# Reshaping a helical minibinder against EspC

The surface this binder covers is a long, mostly helical face of the excreted virulence factor EspC from Glycomyces, where aromatic and aliphatic side chains lie among acidic ones. The 84-residue minibinder lays two helices along it. All structures and outcomes here come from computation, and none has been measured in an experiment.

Target sequence: MQSIDIDPESLRKGAEQLDQAKASVQARYEQFRTEAESLFDAFGGDDIGSILGEAHTACLEAARECFETNIEGLADYAECLRGFADDYQAADDDAAADLDALFAGLVPQQPVQ

Starting binder sequence: MKFSSKNLKKFWKTLAEIYLKFLNDFFTDQVEKTDEKLDYLIKKTGNGKFEKLIKKARKRLAKQKKKLEKMERIIEKAEKKLEE

Each trial mutates the running best, initially the starting binder, and is compared with it.

Trial 1. With L8Y+F22L, predicted binding is essentially unaffected. Both positions lie in the binder's first helix. Tyr8 keeps the old leucine's packing against target Phe43 and Leu52 and adds hydrogen bonding to target His56, while Leu22 rests against target Arg28 as the phenylalanine did. Elsewhere, binder Asp35 loses its hydrogen bond to target Tyr77. Gains and losses may cancel, and the pair is not kept.

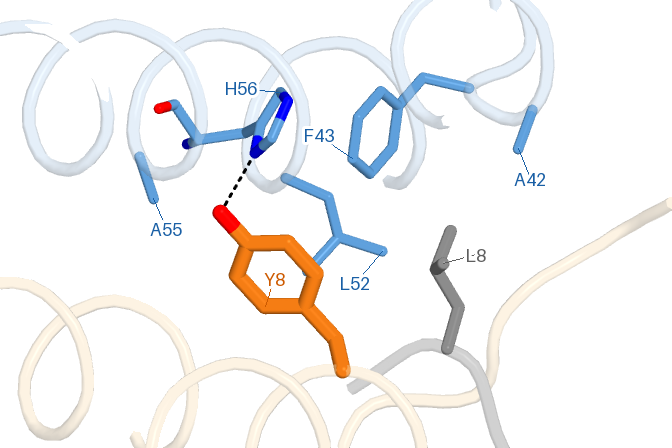
L8Y beside target Phe43, Leu52 and His56, with the old side chain gray, the new one orange and the target's residues blue. Dashes in these pictures mark polar contacts in a single prediction; the text follows the consensus of the predictions, so the two can differ.

Trial 2. F27I is predicted to leave the binder about as potent as the running best. In the first helix, Phe27 lies against target Val25 and Asn70, whereas the smaller isoleucine only grazes target Cys66 and Asn70. New packing along the helix, including binder Leu23 against target Phe67, may compensate. The mutation is set aside.

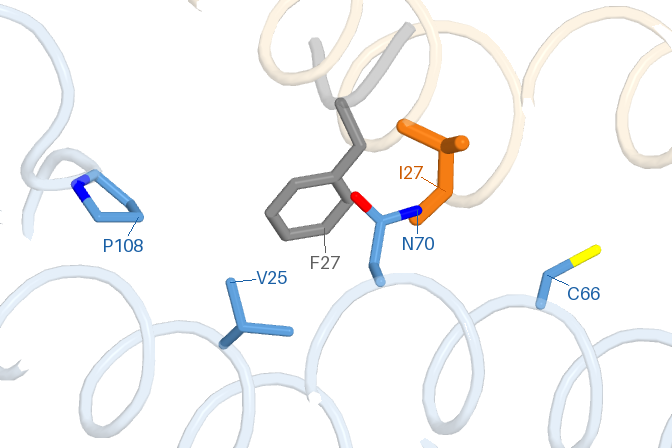
F27I with target Val25, Cys66 and Asn70.

Trial 3. A78D probably makes a worse binder, by prediction. Ala78, in the second helix, sits just within reach of target Ala55, and the aspartate variant cannot be placed reliably on the target. A carboxylate is plausibly costly so near a nonpolar surface, where it would shed water without finding a partner. Alanine stays.

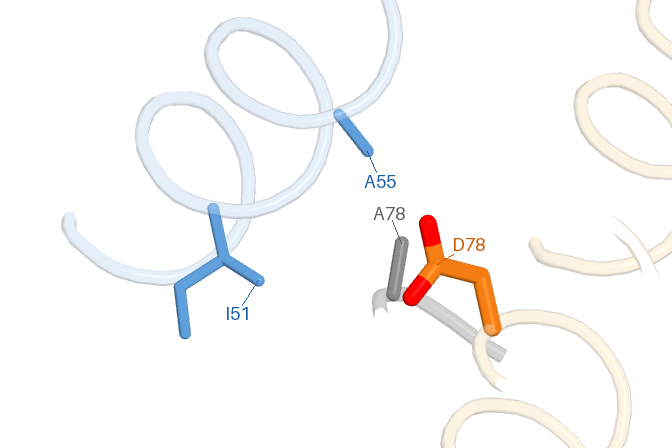
A78D near target Ile51 and Ala55.

Trial 4. Modelled engagement of the target by the Y40I variant persists almost unchanged. Neither tyrosine nor isoleucine at this first-helix position makes lasting contact with the target, which probably explains the indifference. The running best stands.

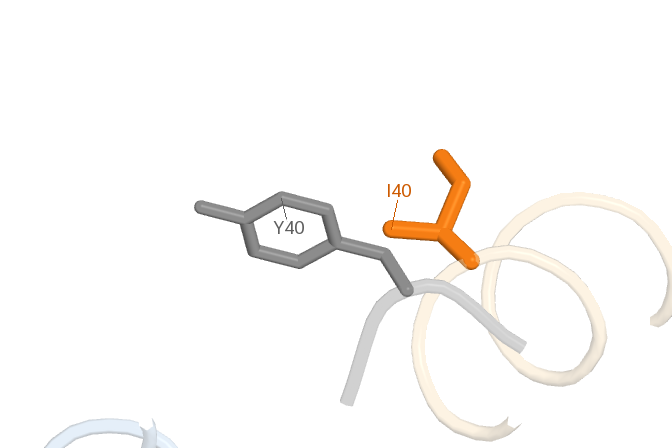
Y40I, with the old binder overlaid on the new pose and no target residue close enough to draw.

Trial 5. In silico, the K37R+L82Y variant's affinity declines relative to the running best. Lys37, in the first helix, only brushes target Gly105 and Leu106, while Leu82, at the end of the second, packs against target Leu52. The variant has no dependable pose. A bulky tyrosine may fit poorly where leucine meets leucine, but either mutation could be responsible, and both are dropped.

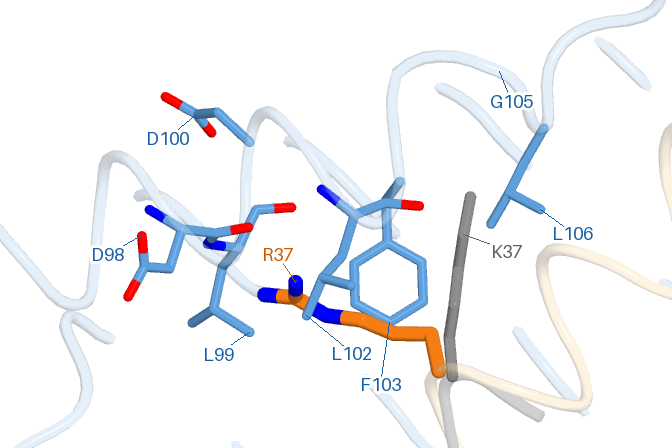
K37R overlaid on the earlier design's pose, near target Phe103, Gly105 and Leu106.

Trial 6. The thing to know about R60E is that it weakens the predicted interaction. From the second helix, Arg60 lies along target Thr69 and forms salt bridges with target Glu72 and Asp76. Glutamate would bring a negative charge to that acidic patch, and repulsion is a likely reason that no convincing pose emerges. Arginine stays.

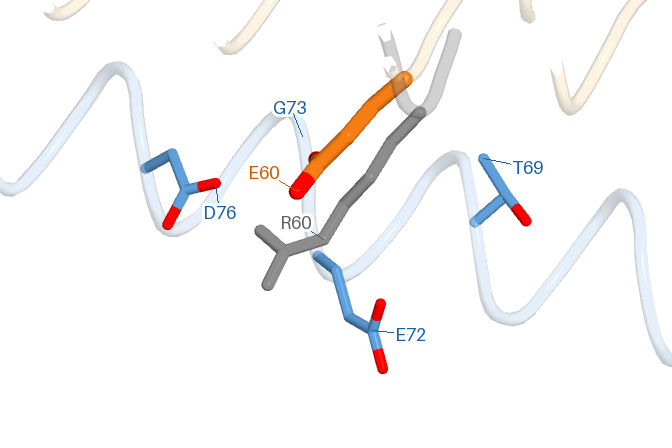
R60E overlaid on the earlier design's pose, with target Thr69, Glu72 and Asp76.

Trial 7. As for A57N, computed binding is about the same. This second-helix position packs against target Tyr77 as either alanine or asparagine. The pose shifts, bringing binder Leu53 against that ring while binder Asp35 loses its hydrogen bond to it. The site appears to have room for more than a methyl group, but asparagine earns nothing and is not adopted.

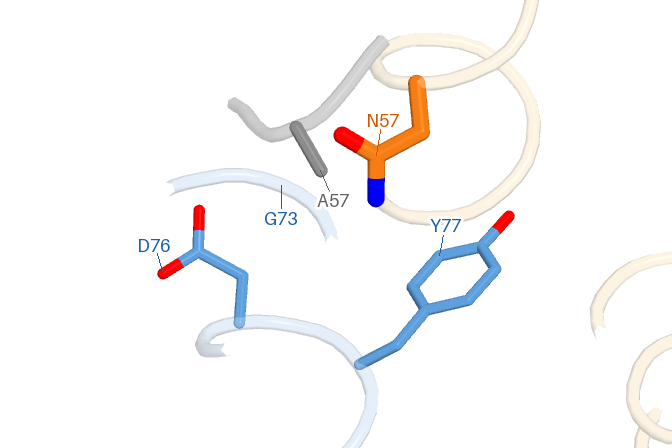
A57N with target Gly73, Asp76 and Tyr77.

Trial 8. D35L is expected to leave the binder's potency roughly where it is. Asp35, in the first helix, hydrogen-bonds to target Tyr77, while leucine makes no consistent contact. That bond also disappears in trials 1, 2 and 7 without a net penalty, so it seems dispensable. The running best is unchanged.

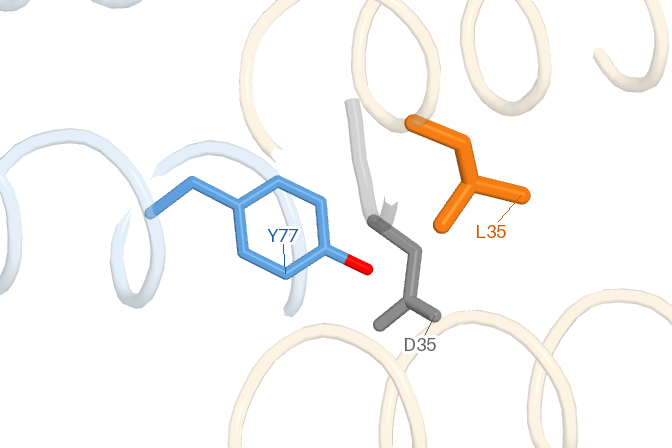
D35L beside target Tyr77.

Trial 9. A57H+M71V probably gives a better binder, according to the modelling. Both sites are in the second helix. His57 packs against target Tyr77 and also hydrogen-bonds to it, which alanine's side chain cannot do and asparagine does not do in trial 7. Val71 keeps methionine's contact with target Cys59. The pose shifts, and binder Leu15 and Phe22 gain packing against target Ala36 and Tyr29, respectively. A polar ring suits a tyrosine partner, but neither mutation is tested alone, so the credit goes to the pair. This variant becomes the running best.

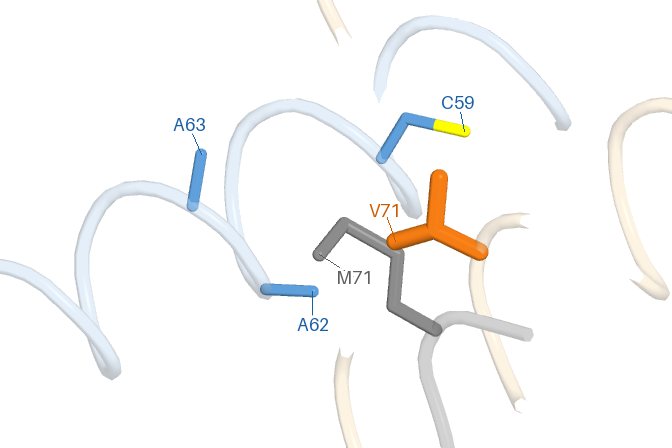
M71V with target Cys59, Ala62 and Ala63.

Trial 10. Predicted engagement of the target by the L38T variant wanes. Leu38, in the first helix, packs against target Tyr77, which the shorter, more polar threonine hardly reaches. Hydrogen bonds from binder His57 to target Tyr77 and from binder Tyr19 to target His56 also vanish. This wider loosening may matter more than the leucine contact, which lapses harmlessly in trial 8. Leucine stays.

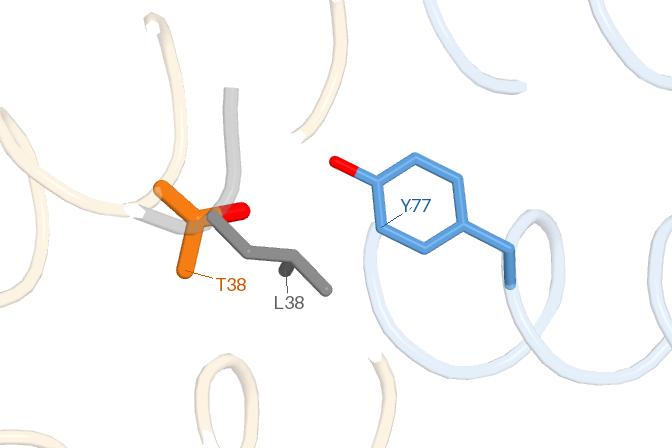
L38T beside target Tyr77, with the old binder overlaid on the new pose.

Trial 11. In silico, the L15V+L41R variant's affinity falls below that of the running best. In the first helix, Leu15 nestles among target Ala36, Leu39, Phe43 and His56, but valine only skims Leu39 and His56. Leu41 packs against target Leu81, whereas arginine makes glancing contact with target Asp5, Ser10 and Leu11. The pose shifts too. Both mutations give up hydrophobic packing, so either could explain the decline, and neither is kept.

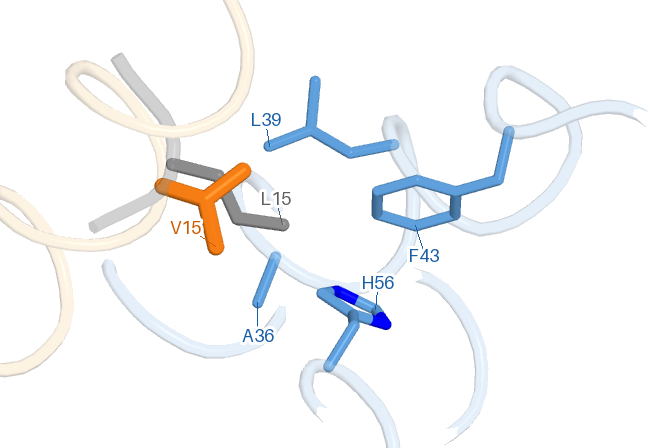
L15V with target Ala36, Leu39, Phe43 and His56.

Trial 12. The thing to know about L82K is that it greatly weakens the predicted interaction. Lysine replaces the leucine that packs against target Leu52, and the variant finds no trustworthy pose. Together with trial 5, this suggests that the end of the second helix needs a nonpolar side chain of modest size. Leucine stays.

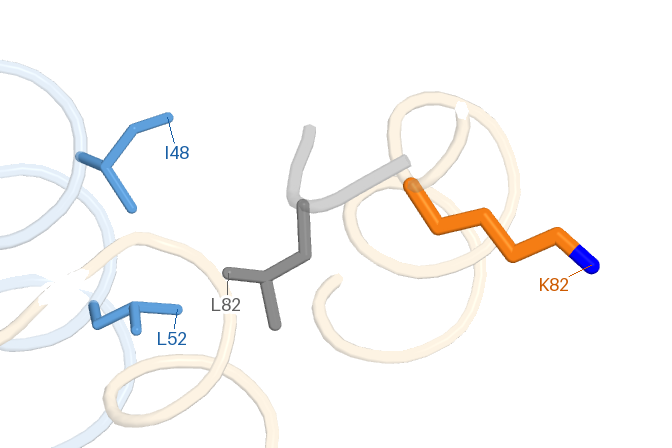
L82K overlaid on the earlier design's pose, with target Ile48 and Leu52.

Trial 13. With Y19H+F26P, predicted binding suffers. In the first helix, Tyr19 packs against target Phe32, His56, Cys59 and Leu60, hydrogen-bonding to His56 and to the Leu60 backbone. Binder Phe26 lies against target Val25 and Asn70. The pose shifts, and neither replacement holds a steady contact. Proline lacks the backbone NH that a helix relies on, which makes it a suspect, although this trial cannot separate the mutations. Both are discarded.

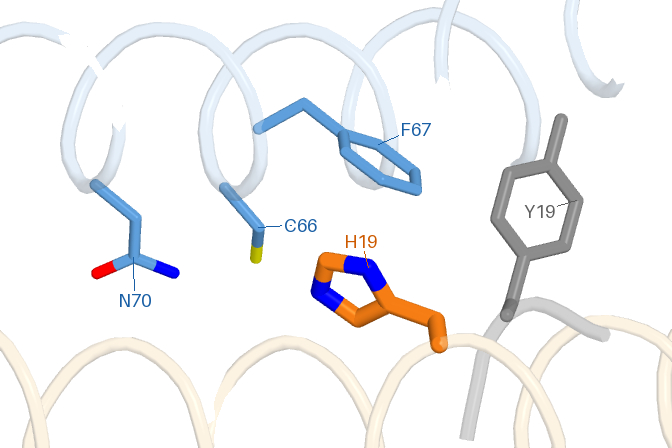
Y19H with target Cys66, Phe67 and Asn70, the old binder overlaid on the new pose.

Trial 14. L8Y+F27I is predicted to make the binder more potent than the running best. Here Leu8 packs only against target Leu52. Tyrosine extends that packing to target Phe43, Asp46, Ile48 and Gly49, and hydrogen-bonds to target Asp46 and the Gly44 backbone. A ring tipped with a hydroxyl suits this meeting of nonpolar side chains and polar loop. Ile27 packs against target Asn70, where Phe27 merely grazes target Cys66. Both mutations appear in neutral trials on the starting binder, so the gain may depend on their pairing or on the pose reached in trial 9. Both are carried forward.

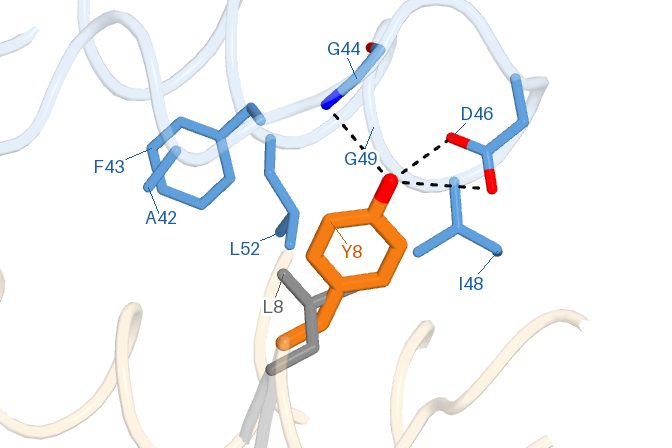
L8Y with target Phe43, Gly44, Asp46, Ile48, Gly49 and Leu52.

Trial 15. F11A probably yields a better binder, by prediction. In the first helix, Phe11 packs against target Ala42, whereas alanine sits against target Phe43. Phe3, in the binder's N-terminal loop, gains packing against target Phe43 and Gly44, and binder Tyr19 reaches target Ala63. Removing the ring may let its neighbors settle closer to the target. This variant is the new running best.

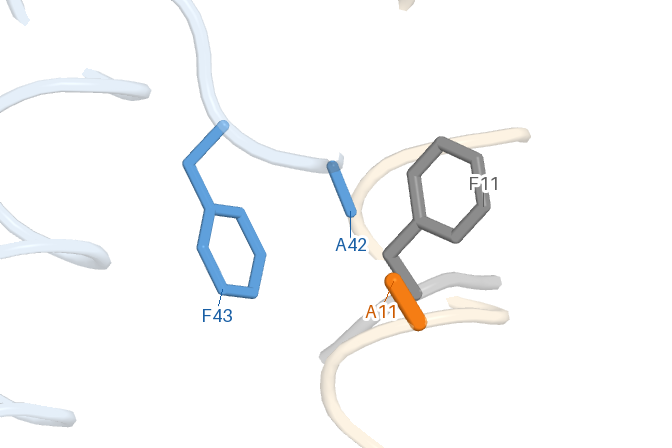
F11A with target Ala42 and Phe43.

Trial 16. Computed engagement of the target by the Y19H variant persists at about the same level. Histidine retains tyrosine's packing against target Phe32, Cys59 and Leu60 and a hydrogen bond to target His56, though it loses the backbone hydrogen bonds and the contact with target Ala63. A smaller polar ring seems sufficient. This points to the proline as the problem in trial 13, although the surrounding design has since changed. Tyr19 stays.

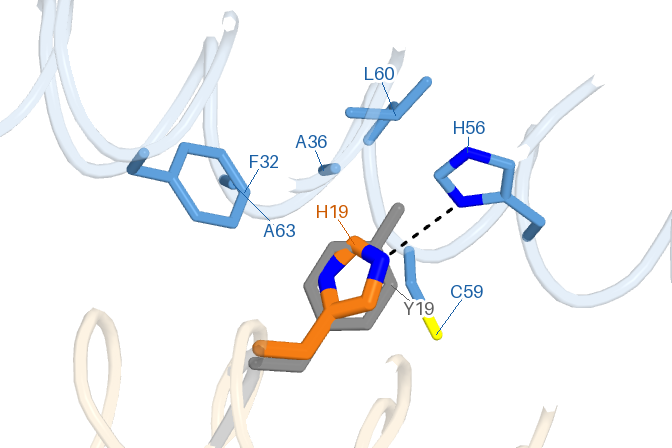
Y19H with target Phe32, His56, Cys59, Leu60 and Ala63.

Trial 17. In silico, the K43E+K67I variant's affinity is on par with the running best. Binder position 43, in the first helix, has no stable target contact with either charge. In the second helix, Lys67 forms a salt bridge with target Glu65, while isoleucine packs against target Ala62, Glu65 and Cys66. Binder Lys63 takes over the salt bridge, which may explain why the exchange costs nothing. The pair is not kept.

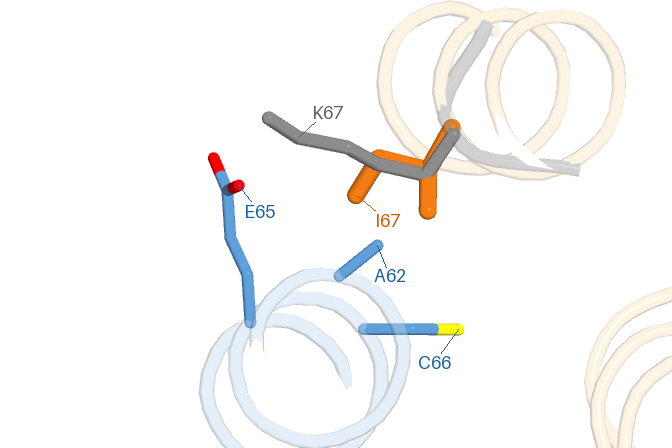
K67I with target Ala62, Glu65 and Cys66.

The best design overall comes from trial 15 and carries L8Y+F11A+F27I+A57H+M71V. It is predicted to bind far better than the starting binder, and its interface is modelled with confidence.

Final binder sequence: MKFSSKNYKKAWKTLAEIYLKFLNDFITDQVEKTDEKLDYLIKKTGNGKFEKLIKKHRKRLAKQKKKLEKVERIIEKAEKKLEE

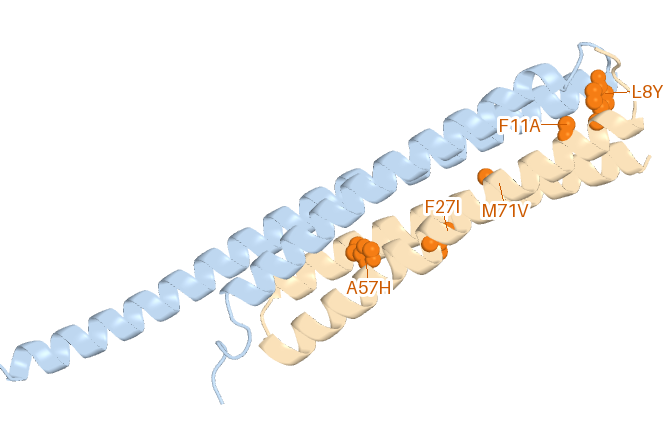
The final complex, with the target pale blue, the binder pale orange and the side chains that differ from the start as orange spheres.

Along the binder's first helix, the predictions favor nonpolar and aromatic cover for the target surface around Phe32, Leu39, Phe43, Leu52 and His56. Binder Trp12, Leu15, Phe22 and Phe26 provide much of the helix's packing. Tyrosine at binder position 8 reaches the target's loop, position 11 does better small, and position 19 accepts a hydrogen-bonding ring, either tyrosine or histidine.

Along the second helix, they favor His57 against target Tyr77, together with Val71 against target Cys59. Binder position 60 should stay positive opposite target Asp76, and position 82 should stay leucine opposite target Leu52. Binder positions 35, 40, 43 and 67 appear tolerant of the changes tried.

The predictions argue against acids at binder positions 60 and 78, lysine at 82 and threonine at 38. Less certainly, because these come paired with other mutations, they also disfavor valine at 15, proline at 26, arginine at 37 or 41, and tyrosine at 82.